Student: The target is a Myb-like domain-containing protein from Pentapetalae plants, possibly just one domain of it. The site spans helical segments and the loop between them, and the binder is an antibody Fv.

Target: MTKVWFSTYPAIPQLRRKKLPWTREEEEKLKEGFQMYSSLNEKSIPWKNILDYGESVFQKGRTPMDLKDKWRNICKGSLKL

Starting binder: VH: QVQLVQSGAEVKKPGSSVKVSCKASGGTSSNYTISWVRQAPGQGLEWMGWINVGNGRTNYAQKFQGRVIITADESSNTAYMELNSLKSEDTAVYYCAKLSLIEDESDPDSGVIVFDIWGQGTMVTVSS VL: DIVLTQTPLSLPVSLGDQASISCRSSQSLVDSDGLTYLHWYLQKPGQSPKLLIYKGSDRFSGVPDRFSGSGSGTDFTLKISRVEAEDLGVYFCSQGRNILTFTFGAGTKLELK

The two are predicted to dock like this:
């Protein structure tokens, strides 16, 4: 049986990879990396350095923006108590 | 501008311990990562370890594991390095230095880690 | 641990000379991210070390353009085009390739003949 995915949509010529949910291990590594790196740059959080720090744990395809977005969501959860 | 000011010189006997302080002042942040680096007379630099003053997290060079204890007092913005079981070869100037990330121009989420600000050094002499 | 080997250990010069200092690493200091984790510090007589060059070739703020760094992989060079009296001291290369761990070269003493 041949699966043919030539039905690329005219406005979207390629399929975007679906991002997997965050695991507990990934969240813990993100928190750990944040604690290690957040004090090193007063201007901004070095999300790329944190991503590299947790390379063996973060799922393939995670980006610095994914880490930043996840961190923002963790912080919002804490504020809502 | 951040300054690091260290405690004064010490003379110690073999087998004793020394505790050197490093106070950070003049900056707007209270969350510094302070590294300890030593230099024996006429010798090069040896990284010993670091502490994040704000959360107490540490990392030690393998050579110093079990002999060095790095602590901090966040309220006074001061880091401490304690070296135990002193020997004559521990005679050195002990520096504290602030770790800092320099952002990559093409990717501000990334950068390299350097020692950008150093204390004046503390001479520790171990002699019988 | 990543070992850094500096040559020469002592470099006698006359003022106005060119100077060249080598640092070789036991492992590559250029990562897949394209960043170079090799830095240079100068310790002038009686002073603490100060950052001179970072990322192999970038001058830190206030460093004169007579200082230049080059190299890649495991082989790095610091050059001074015309040595001035204020350049005398000990030059250290350092690396931070692994997560928040560091080593230094043994140093190169730049001194007058």

How should I read the mutants?

Tutor: Every structure and effect here is computed, and nothing comes from a binding experiment. Binder residues carry HC or LC for heavy or light chain, and unlabelled residues are the target's. Numbering is sequential along each chain. Each mutant is built on the running best and compared with it.

Student: What happens to predicted affinity when HC N52H is introduced?

Tutor: Predicted affinity rises sharply, making this the running best. HC N52 hydrogen-bonds to S39, whereas histidine bonds to the backbone of Q35 and rests against Q35 and M36. Its ring probably fits this helix better. Nearby, HC N55 gains a hydrogen bond to Q35, and HC N31 replaces HC T33 in bonding to S39.

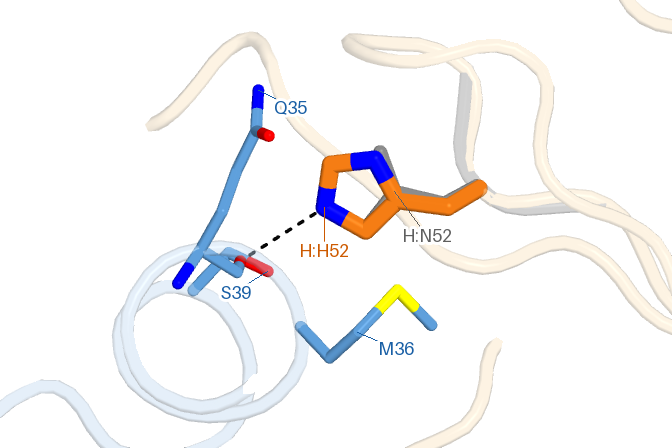
HC N52H beside target Q35, M36 and S39 (blue), with the old side chain (gray) overlaid on the pose of the new one (orange). Throughout, dashed lines are the polar contacts of just the one model drawn; the discussion ignores those that don't recur across predictions.

Student: Does HC R57G+L101F+E103S bring about stronger predicted binding than the running best?

Tutor: No, predicted binding weakens greatly, and the mutant has no reliable placement. Beforehand, HC R57 forms a salt bridge with E32, HC L101 nestles among L40, N41, P46 and N49, and HC E103 hydrogen-bonds to N41 and S44. Disturbing any of these could be responsible.

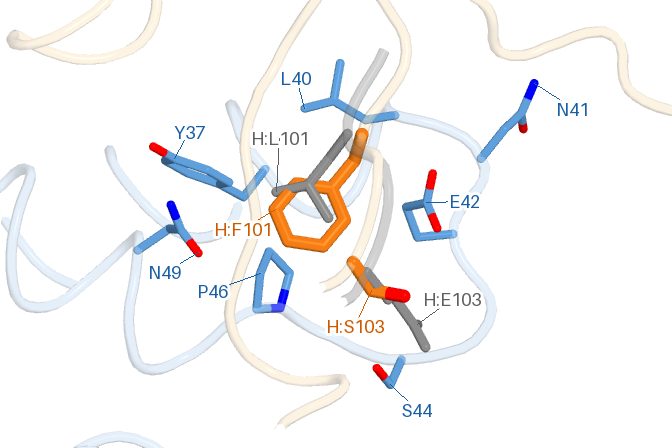
HC L101F+E103S near target L40, N41, S44, P46 and N49.

Student: Is HC T28L+L101T + LC L100M likely to harm binding?

Tutor: Yes, it is predicted to be very harmful, leaving no trustworthy complex. HC T28 has no lasting contact, but LC L100 lies against Y37 and Y53. The shorter, polar threonine may cover the patch beneath HC L101 poorly, though its effect isn't isolated.

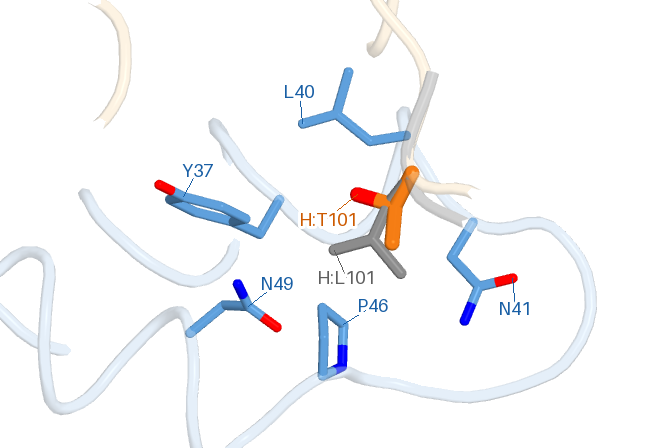
HC L101T overlaid on the earlier pose, near target L40, N41, P46 and N49.

Student: After HC S100M+L101E + LC L100V, how well is the binder expected to bind?

Tutor: Probably far less well, and its modelled position becomes uncertain. Glutamate would bring charge beside nonpolar L40 and P46. Methionine adds bulk where HC S100 only grazes L40, and valine shortens the reach toward Y37 and Y53. Each could contribute.

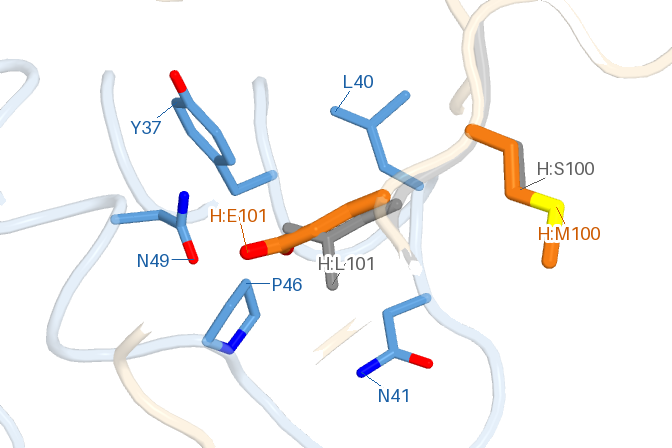
HC S100M+L101E overlaid on the earlier pose, near target Y37, L40 and P46.

Student: Explain what LC Y37F does to binding.

Tutor: It severely impairs predicted binding, and no dependable arrangement emerges. The mutation removes just a hydroxyl from a residue with no consistent target contact, so the contacts don't explain this.

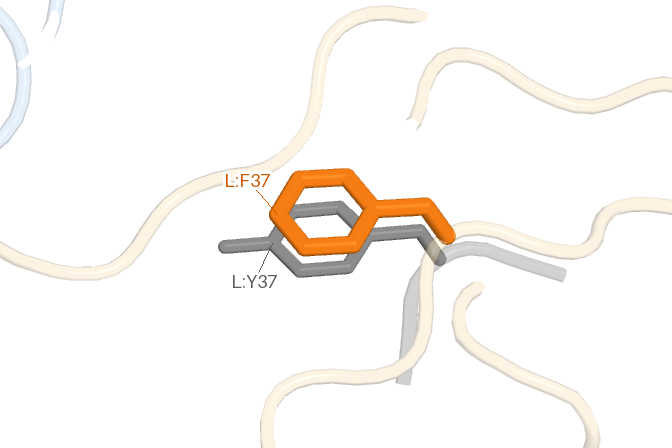
LC Y37F, with no target residue close enough to draw.

Student: What happens to affinity with HC L101F alone?

Tutor: Predicted affinity falls steeply. Leucine fits against L40, N41, P46 and N49 while its backbone hydrogen-bonds to that of L40. The larger ring may not fit in this setting, but the mutant's placement is too uncertain to tell.

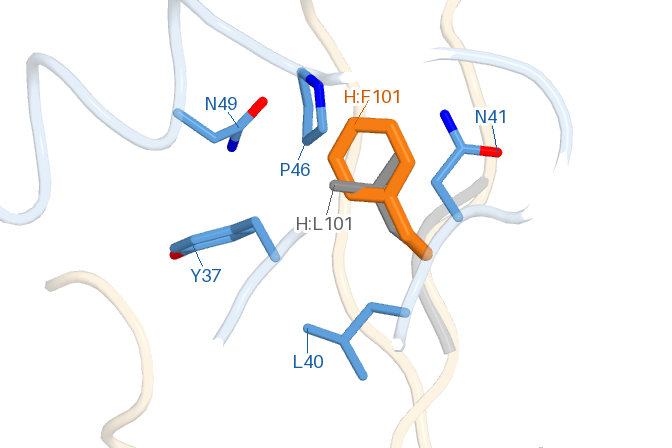
HC L101F near target Y37, L40, N41, P46 and N49.

Student: Does HC H52Y+L99Y+S100Y strengthen predicted binding?

Tutor: No, predicted binding weakens drastically, with no convincing docked structure. One tyrosine replaces the histidine against Q35 and M36, and two replace residues that merely brush L40. Three bulky rings might crowd the interface or reshape the binder's loops.

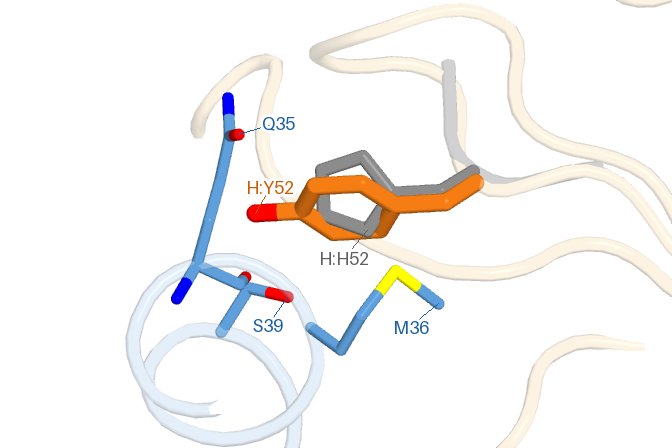
HC H52Y overlaid on the earlier pose, near target Q35, M36 and S39.

Student: Is HC L101G likely to be harmful?

Tutor: Yes, a large loss of binding is predicted, and the complex is poorly defined. Glycine removes the side chain covering L40, N41, P46 and N49, and its flexibility may also loosen the backbone bond to L40.

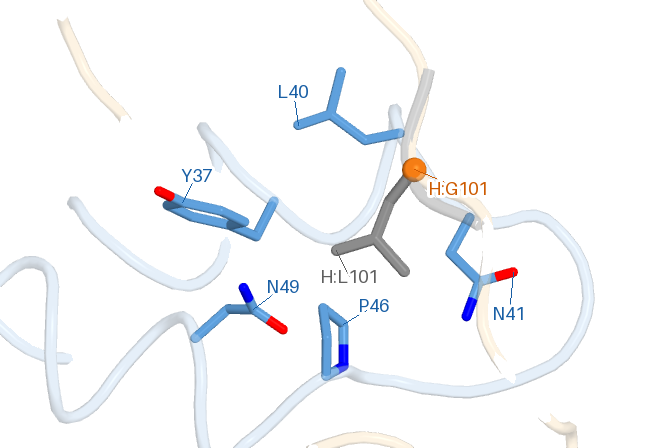
HC L101G overlaid on the earlier pose, near target L40, N41, P46 and N49.

Student: After HC T33S+E103K+G111F, how well should it bind?

Tutor: Much less well, by prediction, with no settled placement. HC T33 only skims M36 and L40. Lysine reverses the charge of HC E103 and cannot accept hydrogen bonds from N41 and S44 as glutamate can. HC G111 bonds to N49 through its backbone, possibly leaving no room for a ring. These effects can't be separated.

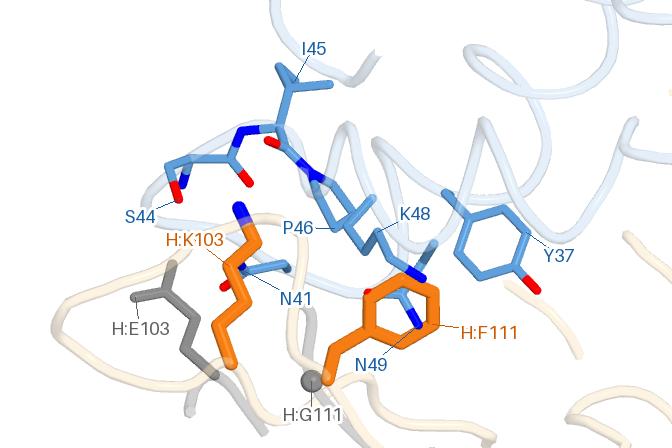
HC E103K+G111F overlaid on the earlier pose, near target N41, S44, K48 and N49.

Student: Explain what HC R57S+I113V + LC D33Y does to binding.

Tutor: It impairs predicted binding. Serine gives up the salt bridge to E32, and valine loses a faint contact with Y37. LC Y33 removes a negative charge near D52 and leans on K48, which looks helpful. However, HC H52 loses its packing with Q35, as does LC L100 with Y53. The losses apparently outweigh the gains, which include new hydrogen bonds to S39 and S44.

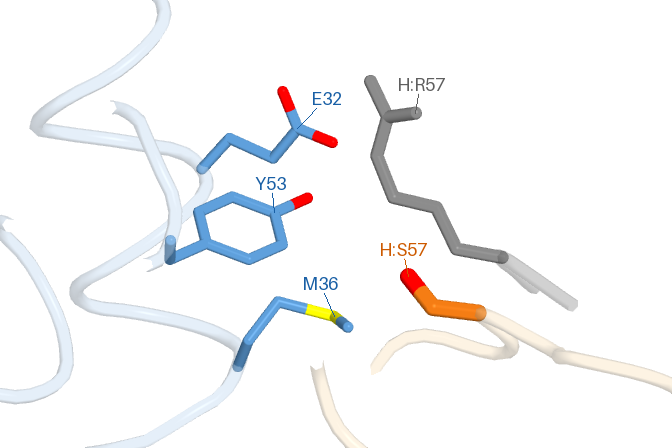
HC R57S near target E32, M36 and Y53.

Student: What happens to affinity when HC S100I+L101I+D109A is introduced?

Tutor: Computed affinity falls sharply, and the binder's position is unresolved. Two isoleucines, branched close to the backbone, might distort the loop beside L40. Alanine trims HC D109, which rests on W47, although its backbone bonds to W47 and K48 need not depend on aspartate.

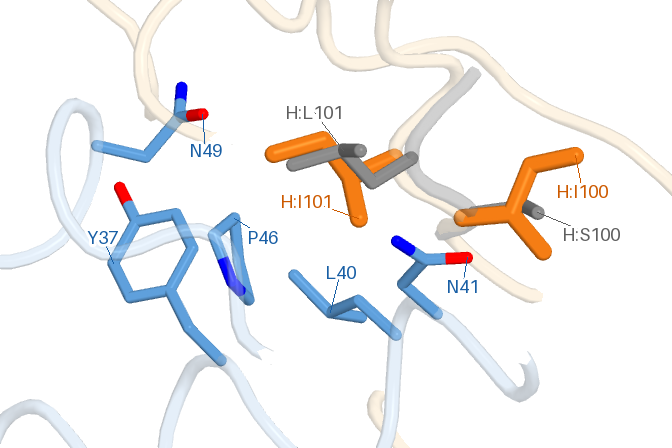
HC S100I+L101I overlaid on the earlier pose, near target Y37, L40, N41 and P46.

Student: Does HC D109S+S110A + LC L100R bring about stronger predicted binding?

Tutor: Yes, stronger binding is predicted, and this becomes the running best. HC S109 stops packing against W47 but keeps both backbone bonds, and HC A110 still touches K48, so small residues seem sufficient there. LC R100 loses leucine's contact with Y37 and hydrogen-bonds to the backbone of Y53, despite approaching positively charged K29. HC H52 also shifts its packing from Q35 and M36 to S39. No single mutation can take the credit.

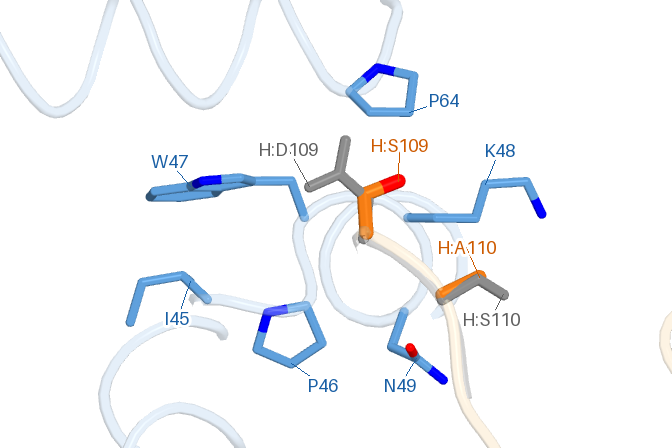
HC D109S+S110A near target P46, W47, K48 and N49.

Student: Is HC R57L+L101F + LC Y37F likely to harm binding?

Tutor: No, it is predicted to be beneficial, and it becomes the running best. HC L57 loses arginine's hydrogen bond to Q35 but still lies against Q35 and M36, whose nonpolar side chain suits leucine. HC F101 retains L40, N41 and P46 and reaches N49, which leucine no longer contacts in the preceding design. LC F37 just grazes N49, and LC R100 leaves both K29 and its bond to the Y53 backbone.

HC L101F and LC Y37F each do badly alone in the earlier background, so their effects probably depend on the surrounding mutations.

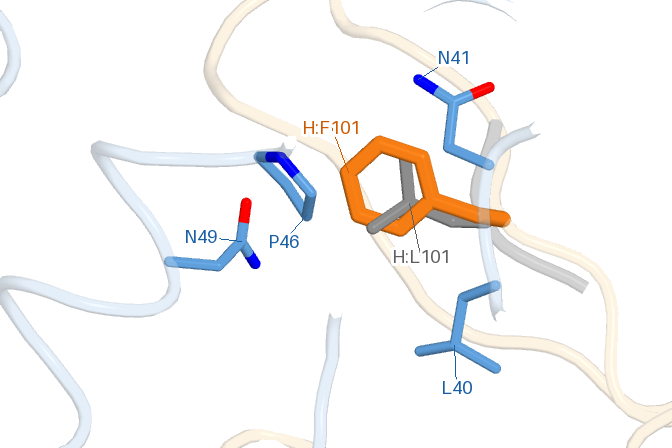
HC L101F near target L40, N41, P46 and N49.

Student: After HC S106Y, how well is it expected to bind?

Tutor: It is expected to bind about as well as before, so the running best stays. Neither residue makes lasting contact with the target. LC I99 loses its packing with Y53 at no evident cost.

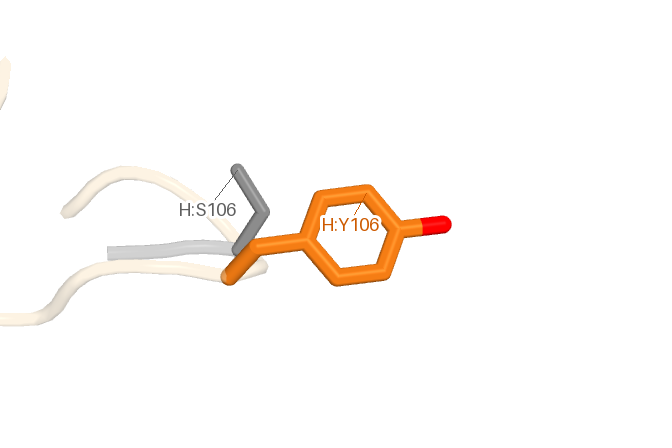
HC S106Y, with no target residue close enough to draw.

Student: Explain what HC F101Y+P108T+S109D does to binding.

Tutor: It greatly impairs predicted binding and isn't kept. Yet HC Y101 hydrogen-bonds to N49, the HC T108 backbone bonds to S44, and HC D109 regains packing with W47, while HC T33 slips off L40. The contacts don't explain so large a drop. Burying a hydroxyl or losing proline's rigidity might contribute.

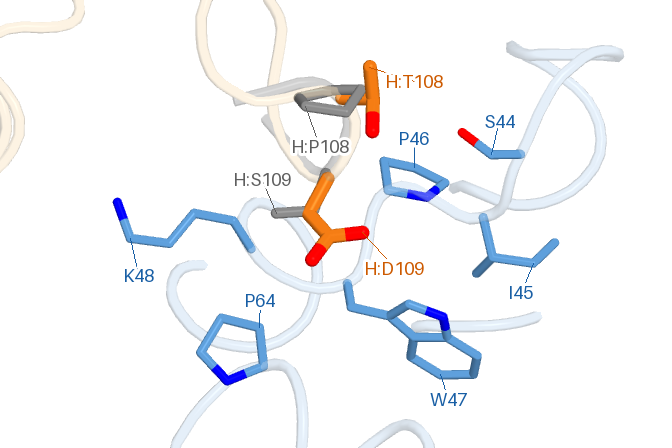
HC P108T+S109D near target S44, P46, W47 and K48.

Student: Which design is best overall?

Tutor: The one carrying HC N52H+R57L+L101F+D109S+S110A + LC Y37F+L100R, which is predicted to bind far better than the start.

Its sequence: VH: QVQLVQSGAEVKKPGSSVKVSCKASGGTSSNYTISWVRQAPGQGLEWMGWIHVGNGLTNYAQKFQGRVIITADESSNTAYMELNSLKSEDTAVYYCAKLSFIEDESDPSAGVIVFDIWGQGTMVTVSS VL: DIVLTQTPLSLPVSLGDQASISCRSSQSLVDSDGLTFLHWYLQKPGQSPKLLIYKGSDRFSGVPDRFSGSGSGTDFTLKISRVEAEDLGVYFCSQGRNIRTFTFGAGTKLELK

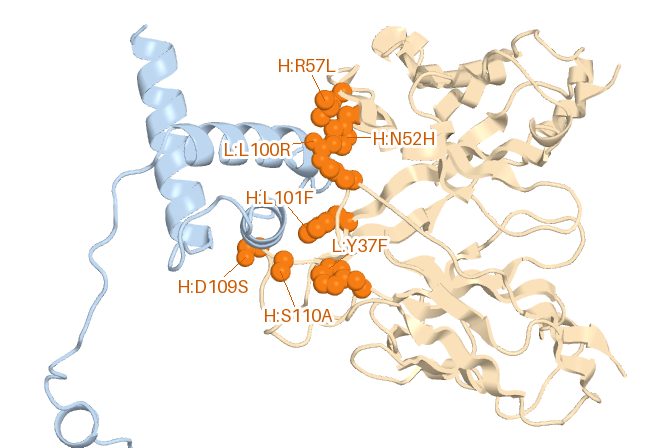
The whole final complex, with the target pale blue, the binder pale orange and the mutated side chains as orange spheres.

Student: What does this target want from a binder?

Tutor: Along the helix bearing Q35 and M36, the predictions favor HC H52, the only improvement isolated, with nonpolar cover from HC W50 and HC L57. Over L40 and P46, they favor hydrophobic HC L101 or HC F101, depending on the background, with HC E103 bonding to N41. Small HC S109, HC A110 and HC G111 meet W47 through N49, largely by backbone hydrogen bonds. In the final model, LC I99 covers M36, Y37, L40 and Y53, while LC R100 pairs with E32 and LC D33 with K48.

The predictions disfavor HC L101G and, less certainly because the mutations come in groups, polar residues at that position, replacing HC E103, or adding bulk at HC L99, HC S100 and HC G111. They favor judging each mutation in its own background, since extra hydrogen bonds alone don't ensure a better design.